The target was UPF0235 protein C3F10_08020, a bacterial protein; the sequence used may represent a single domain of it. The binding site spanned several strands and their adjoining loops and was rich in arginine.

Target sequence: MARLSVRVTPRASRDSVEGFDADGTLRVRVTAAPADGAANAAVTKLLARTLDLPGRDIVLVSGATARQKVFEIPVELAEARTRVDAHRNR

Starting antibody Fv: VH: QVQLVQSGAEVKKPGASVKVSCKAFGYTFTNYMMHWVRQAPGQGLEWVGWIFPANGETNYAQKFQGRVTMTRDTSISTAYMELSRLRSDDTAVYYCAREGVDGSGLDIWGQGTMVTVSS VL: DIQMTQSPSSVSASVGDRVTIACRASESIDDDLNWYQQRPGKAPQLLIYAASYLQSGVPSRFSGSGSGTDFTLTINSLQPEDFATYYCQQGYQYPETFGGGTKLEIK

Computed backbone of the complex, before any changes:
């Protein structure tokens, strides 16, 4: 299990994973509104698709209302980075 | 009646440190990121960094790295910003500001704390 | 760092006028652009987030548009209380940065 830091941009024009910042934070964009967990659900779904992981294995552990969020994931961060890079090259 | 109330003005000499407090009212303090933004007299706004009160995680603008420390006390819903090795160009109003849900802007601002650094 | 450039630096206008203020990012920030109003001696107040979404309680005469690098704040039918300085701010990446401000003077 590893902890993935995520910075979300809500109300974006499309759902997408933008890549990692220098501090190791993954930037993501979601079309969902910043309300009532909609962004959290959208980010979880986007991460599941991007990392090729079951959604149930991606657990929000910090930042339910903050744009800086932390998820627990069942792969190490180096592997997550590899999968993000592979997804972005499609 | 969500609000942020900051500590009073400070006058400091170069080389000293200052610690500004920001007490949150009317919302769950640990649920929202807290930013610090400063404004030198007659100048624009400059981002200093943020703290996430739930876990104490911080992110600082590079120019303040090594001189700024942001902390919080969740038992009294209060955030702190300490700036060390003060110099005259640190003279500014320092604001705390709450970030809205999922990054929807800085929606609540404290009244500001004037910090004057003069010899 | 992403630089935010506002223009004009100041503008004089009459009550009832339509005023536009521009903000340009040095690289794409998608829609992650906020607008703030700061009245003299007061803290900033959020007007618009995500380029175009009006904050609760902000009058409908304010609107925002743009994406990528070029953004505009528009005030339709300028009112006396709109005398203030306006700042744009990107939240796309750290360090978050503000534009230099646009001072709106009512003549």
């Amino acid at each position: 299990m590893a902890r993935l830091s995520v910075r979300v941009t809500p109300r974006a024009s499309r759902d997408s994973v933008e890549g990692f910042d220098a501090d190791g934070t993954l930037r993501v964009r979601v079309t969902a509104a910043p309300a009532d967990g909609a962004a959290n659900a959208a980010v979880t779904k986007l991460l599941a698709r991007t990392l090729d992981l079951p959604g149930r294995d991606i657990v929000l552990v910090s930042g339910a209302t903050a744009r800086q969020k932390v998820f627990e994931i069942p792969v190490e961060l180096a592997e997550a980075r590899t999968r993000v890079d592979a997804h972005r090259n499609r | 009646q969500v609000q942020l109330v900051q500590s009073g003005a400070e006058v400091k000499k170069p080389g000293a440190s200052v610690k500004v407090s920001c007490k949150a009212f009317g919302y769950t303090f640990t649920n929202y990121m807290m930013h610090w933004v400063r404004q030198a007299p007659g100048q624009g706004l400059e981002w200093v960094g943020w703290i996430f009160p739930a876990n104490g995680e911080t992110n600082y603008a590079q120019k303040f790295q090594g001189r700024v420390t942001m902390t919080r006390d969740t038992s009294i819903s209060t955030a702190y910003m300490e700036l060390s090795r003060l110099r005259s160009d640190d003279t500014a109003v320092y604001y705390c500001a709450r970030e809205g849900v999922d990054g929807s802007g800085l929606d609540i601002w404290g009244q500001g704390t004037m910090v004057t650094v003069s010899s | 760092d992403i630089q935010m450039t506002q223009s004009p630096s100041s503008v004089s206008a009459s009550v009832g006028d339509r005023v536009t203020i521009a903000c340009r990012a040095s690289e794409s920030i998608d829609d992650d652009l906020n607008w703030y109003q700061q009245r003299p001696g007061k803290a900033p107040q959020l007007l618009i987030y995500a380029a175009s979404y009006l904050q609760s309680g902000v009058p409908s005469r304010f609107s925002g548009s743009g994406s990528g690098t070029d953004f505009t704040l528009t005030i339709n039918s300028l009112q006396p209380e709109d005398f203030a300085t306006y700042y744009c701010q990107q939240g796309y990446q750290y360090p978050e940065t503000f534009g230099g401000g646009t001072k709106l003077e009512i003549k």

All structures and binding effects described here were computed, and experiments might show otherwise. Binder residues carry the prefix H: (heavy chain) or L: (light chain) and are numbered sequentially along each chain. Residues without a prefix belong to the target.

In the starting design, the heavy chain covered Pro34 and the segment from Ser62 to Lys69, while the light chain faced Arg7, Thr9, Arg11, Arg27, Arg29 and Arg67. Each mutant was made from the best design so far and compared with it.

When introduced into the starting design, H:N31D/H:S104T was predicted to improve binding. In CDR-H1, H:Asp31 kept the backbone hydrogen bond to Thr65, and in CDR-H3, H:Thr104 lay against Pro34 as the serine had. Nearby, H:Asp102 lost contact with Ala39. These contacts did not explain the gain, although added negative charge may have suited the basic site, and an extra methyl group the proline ring. Both mutations were carried forward.

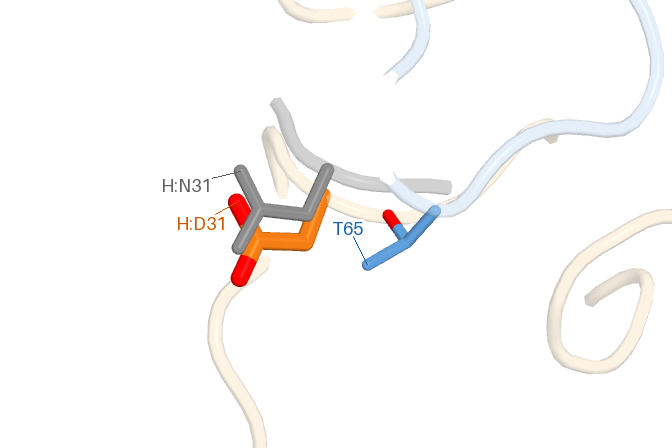
H:N31D beside Thr65, with the old side chain in gray, the new one in orange and the target in blue. In every panel, a dashed line is a polar contact in that particular model; only those that persist from model to model count as bonds in the text.

For H:D102E/L:Y92K, the prediction was that binding deteriorated sharply. H:Asp102 had touched Pro10 and Pro34, formed a salt bridge with Lys69 and shared a backbone hydrogen bond with Thr65. In CDR-L3, L:Tyr92 had hydrogen-bonded to Arg27 and, through its backbone, to Arg7. The mutant could not be placed reliably on the target, so its contacts were unknown. A lysine among arginines and a longer acid at H:102 were both plausible liabilities.

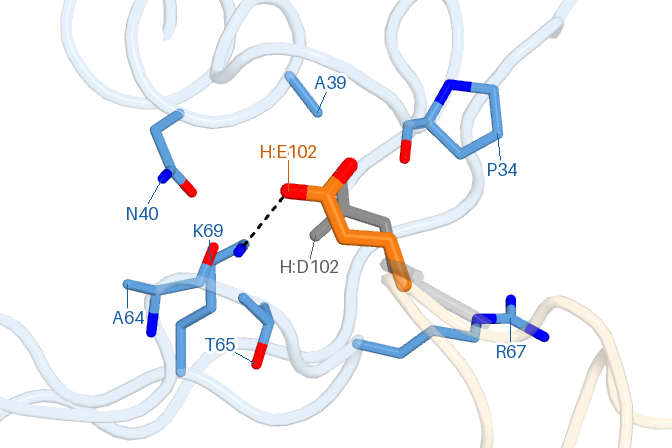
H:D102E with surrounding target residues, including Pro34, Thr65 and Lys69.

Once L:D31T was made, the modelled interaction was greatly strengthened. This CDR-L1 position exchanged a salt bridge with Arg29 for a hydrogen bond to the backbone of Arg11. Its neighbor L:Asp30 gained hydrogen bonds to the side chain and backbone of Ser13, and L:Ala50 came against Arg11, while L:Tyr49 lost its hydrogen bond to that arginine. Replacing one of three consecutive aspartates with a small, neutral, polar residue probably let CDR-L1 settle better against the target loop. The mutation was retained.

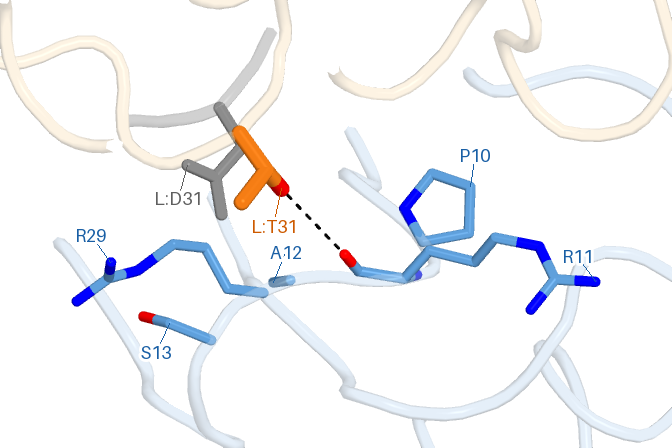
L:D31T near Arg11, Ser13 and Arg29.

Under H:T104N, predicted binding was worse, and the threonine was kept. Both side chains rested on Pro34, so the contacts offered no clear cause. The more polar amide may have been a poorer partner for the nonpolar ring.

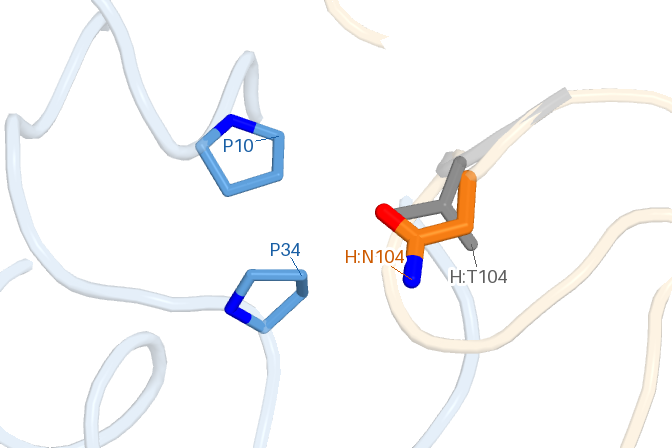
H:T104N with Pro10 and Pro34.

Introducing H:D102I/L:Y94K had essentially no effect on computed binding. H:Ile102 gave up the salt bridge with Lys69 but kept the backbone bond to Thr65, and its packing extended beyond Pro34 to Val8, Pro10, Thr65, Ala66, Arg67 and Lys69. In CDR-L3, L:Lys94 still lay against Arg7, but it traded the tyrosine's hydrogen bonds to Arg7 and Gln68 for a salt bridge with Asp23 and a hydrogen bond to Thr25. Gains and losses may have balanced at each position or between the two. Neither mutation was adopted.

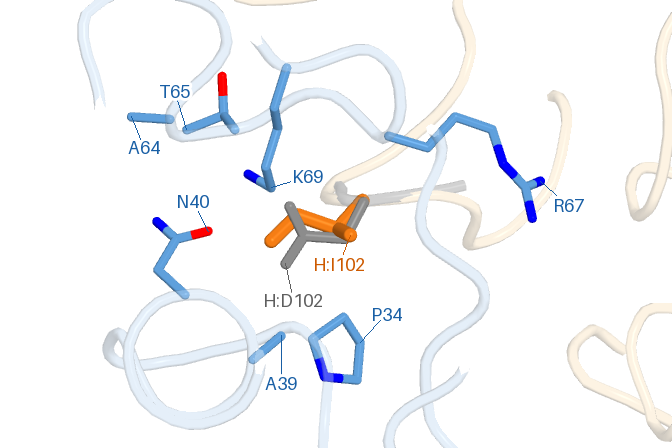
H:D102I among Pro34, Thr65, Arg67 and Lys69.

For H:D102E alone, the result was a steep decline in predicted binding. The glutamate preserved the Lys69 salt bridge, the Thr65 backbone bond and the Pro34 contact, and it added packing against Thr65, so no lost contact accounted for the decline. The extra methylene may have forced the carboxylate into a strained or poorly solvated position. This mutation could therefore have been enough to explain the earlier result with H:D102E/L:Y92K.

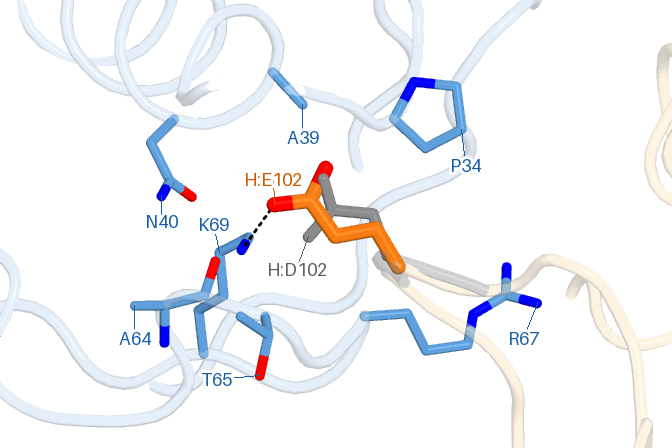
H:D102E in relation to Pro34, Ala64, Thr65 and Lys69.

With L:D30L/L:Y49D in place, the computed interaction was severely undermined. L:Asp30 had paired with Arg29, touched Ala12 and hydrogen-bonded to Ser13, whereas the framework residue L:Tyr49 had only grazed Arg11 and Pro34. No dependable structure of the mutant complex emerged. Leucine cannot reproduce the polar bonds of an aspartate side chain, which made it a likely contributor, but the two mutations were not tested separately.

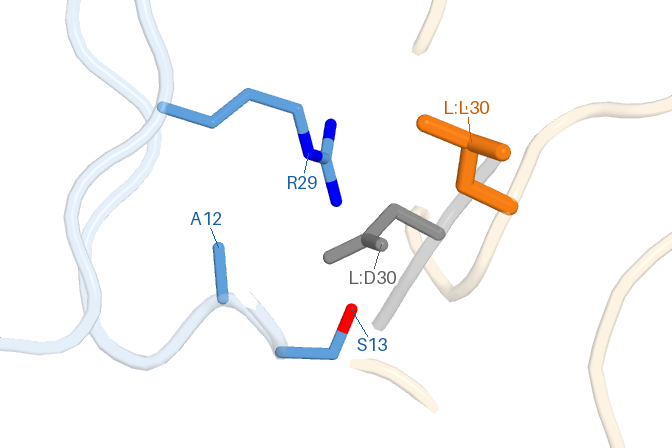
L:D30L alongside Ala12, Ser13 and Arg29.

Under H:M33E, binding was expected to be worse. In CDR-H1, H:Met33 had rested against Ala66 and Gln68. The glutamate contacted Ala66 and Arg67 and hydrogen-bonded to the backbone of Arg67 and Gln68, while H:Glu99 lost its contact with Arg67. The new bonds may not have repaid the cost of removing water from a charged group in a place occupied by a nonpolar side chain.

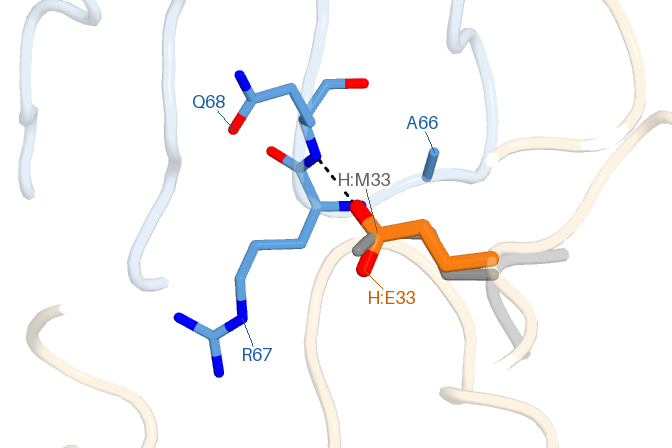
H:M33E next to Ala66, Arg67 and Gln68.

When introduced into the best design so far, H:D102G impaired predicted binding. Glycine kept the backbone bond to Thr65 but lost the Lys69 salt bridge and the Pro34 contact. H:Val101 also shifted from Pro34 to Ala35, and L:Tyr92 lost its backbone bond to Arg7. Taken with the isoleucine and glutamate mutants, this suggested that H:102 benefited from a side chain that fitted well, and that negative charge alone was insufficient.

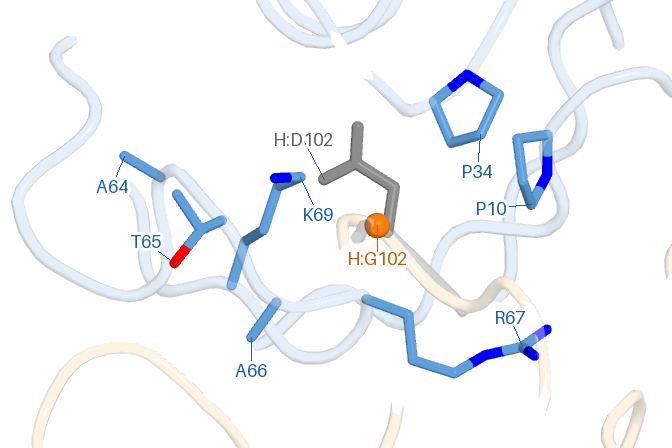
H:D102G with Pro10, Pro34, Thr65 and Lys69.

The outcome for L:D32Y/L:Y94W was that modelled binding deteriorated greatly. In CDR-L1, L:Asp32 had hydrogen-bonded to Thr9 and formed a salt bridge with Arg67, while L:Tyr94 had bonded to Arg7 and Gln68. The mutant's position on the target was too uncertain for contacts to be assigned. Loss of the acid, added bulk at either position, or both could have been responsible.

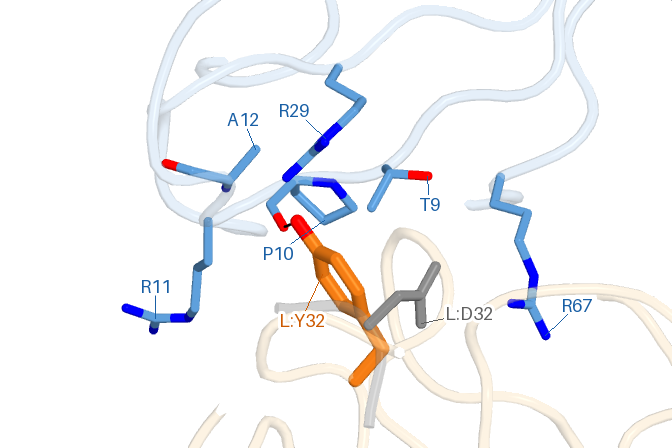
L:D32Y amid Thr9, Arg11, Arg29 and Arg67.

Once H:A54E/L:Y94Q was made, the predicted interaction was strengthened. In CDR-H2, H:Ala54 had made no consistent contact, whereas the longer glutamate reached Ser62 and hydrogen-bonded to it. L:Gln94 stayed against Arg7 without the tyrosine's hydrogen bonds to Arg7 and Gln68, and L:Tyr92 lost its backbone bond to Arg7. The new Ser62 contact was one possible source of the gain, but neither mutation could be credited alone. Both were carried forward.

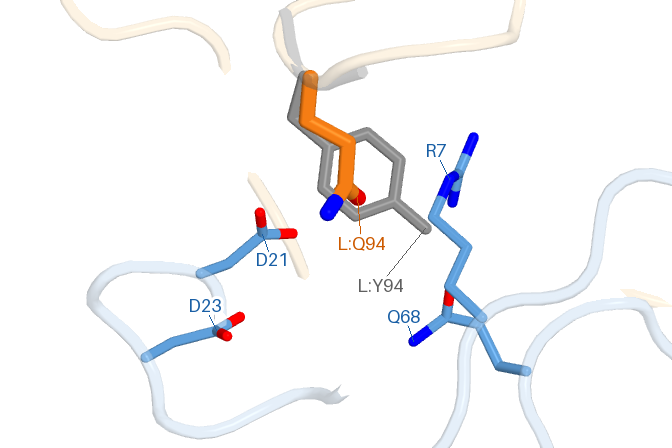
L:Y94Q near Arg7, Asp21, Asp23 and Gln68.

Under H:F52Y/L:D32Q, computed binding was far worse. In CDR-H2, H:Tyr52 retained the phenylalanine's packing against Gly63 and Ala66 and added a hydrogen bond to the Gly63 backbone. L:Gln32 still touched Thr9 and now bonded to the Pro10 backbone, but the Thr9 hydrogen bond and Arg67 salt bridge were gone. H:Val101 also lost contact with Pro34. Both mutants lacking L:Asp32 had thus fared very poorly, which pointed to a role for this acid, although each carried a second mutation.

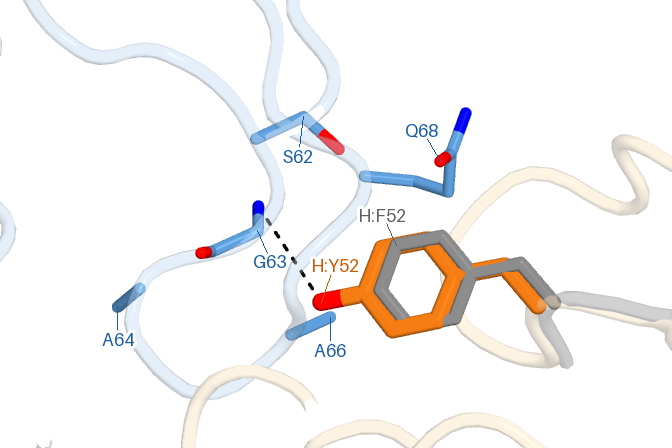
H:F52Y beside Ser62, Gly63, Ala66 and Gln68.

Introducing L:T31F was predicted to impair binding. The ring leaned on Arg11 but could not replace the threonine's hydrogen bond to its backbone. L:Asp30 also lost its bonds to Ser13, and H:Val101 its contact with Pro34. New contacts from H:Glu54 to Gly63, L:Tyr49 to Pro34 and L:Ala50 to Arg11 apparently did not compensate for the disrupted polar network.

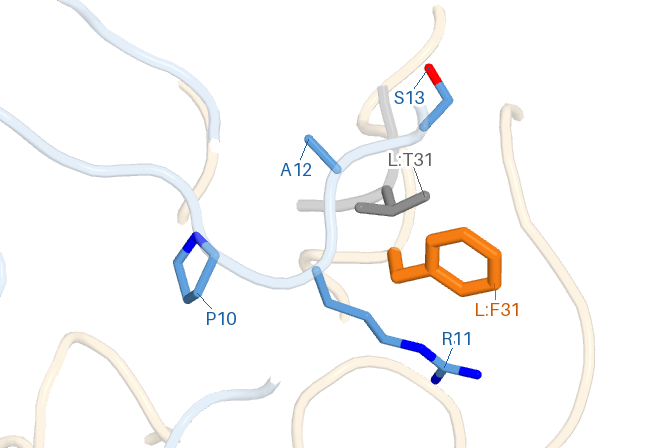
L:T31F and the target loop from Pro10 to Ser13.

For L:T31I/L:Q94H, the prediction was that binding deteriorated. L:Ile31 sat against Arg11 and Ala12 without the hydrogen bond to the Arg11 backbone. L:His94 added a hydrogen bond to the existing Arg7 contact, and the packing of L:Tyr92 moved from Arg29 to Arg27. Isoleucine is branched like threonine but has no hydroxyl, so the result was consistent with a role for that group, though an effect of the histidine could not be excluded.

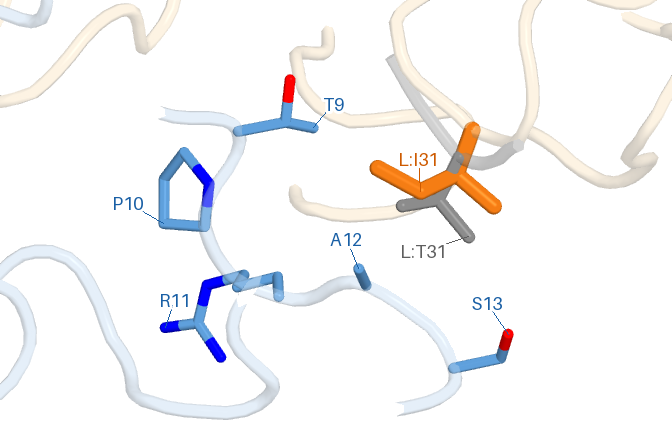
L:T31I and the target segment from Thr9 to Ser13.

Once L:D30P was made, the modelled interaction was undermined. Proline still touched Arg29 but lacked the salt bridge, the Ser13 hydrogen bonds and the Ala12 contact. L:Thr31 and L:Tyr53 lost their hydrogen bonds to Arg11 and L:Ala50 its packing there, although L:Tyr49 engaged Arg11 and L:Tyr92 met Arg27. As with the leucine mutant, the result suggested that L:Asp30 helped anchor CDR-L1.

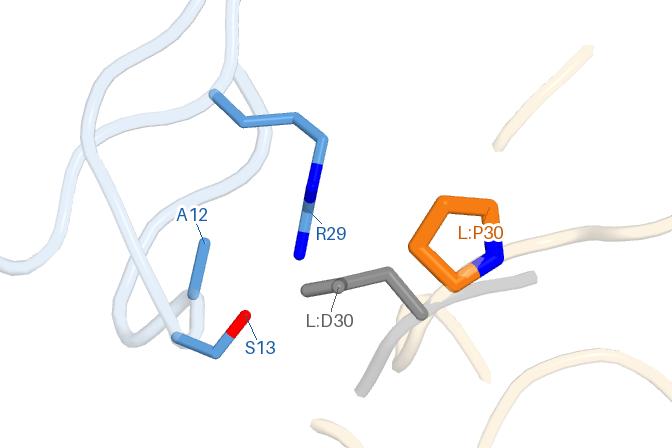
L:D30P with Ala12, Ser13 and Arg29.

The best design overall combined H:N31D/H:A54E/H:S104T/L:D31T/L:Y94Q. It was predicted to bind far better than the starting design, and its interface was modelled with confidence.

Final sequence: VH: QVQLVQSGAEVKKPGASVKVSCKAFGYTFTDYMMHWVRQAPGQGLEWVGWIFPENGETNYAQKFQGRVTMTRDTSISTAYMELSRLRSDDTAVYYCAREGVDGTGLDIWGQGTMVTVSS VL: DIQMTQSPSSVSASVGDRVTIACRASESIDTDLNWYQQRPGKAPQLLIYAASYLQSGVPSRFSGSGSGTDFTLTINSLQPEDFATYYCQQGYQQPETFGGGTKLEIK

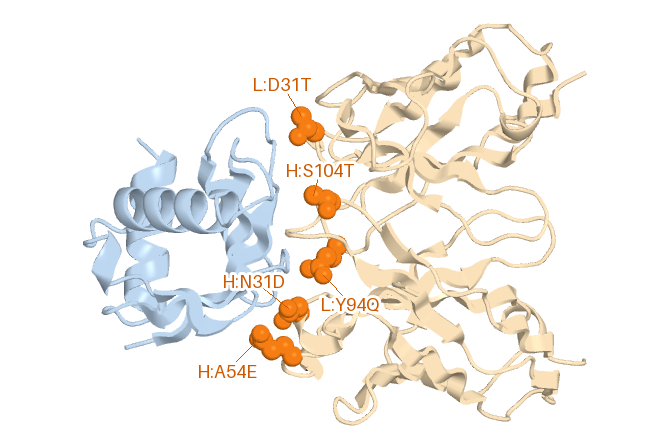
The final complex, with the target in pale blue, the binder in pale orange and side chains that differ from the starting design as orange spheres.

On the light chain, the predictions favored short polar side chains matched to particular partners: L:Asp30 for Ser13 and Arg29, L:Thr31 for the Arg11 backbone, and L:Asp32 for Thr9 and Arg67. L:Glu96 and the backbone of L:Gly91 engaged Arg7, though neither was varied. On the heavy chain, they favored nonpolar H:Met33 against Ala66 and Gln68, and compact H:Asp102 between Pro34 and Lys69, where isoleucine was also tolerated in a double mutant. Acids at H:31 and H:54, threonine at H:104 and glutamine at L:94 were favored as members of pairs.

The predictions argued against glutamate or glycine at H:102, glutamate at H:33, asparagine at H:104, and aspartate or large hydrophobic residues at L:31. They also disfavored giving up the aspartate at L:30 or, on evidence from double mutants, at L:32. Despite the site's many arginines, an acid appeared useful only where its length and position suited the local surface.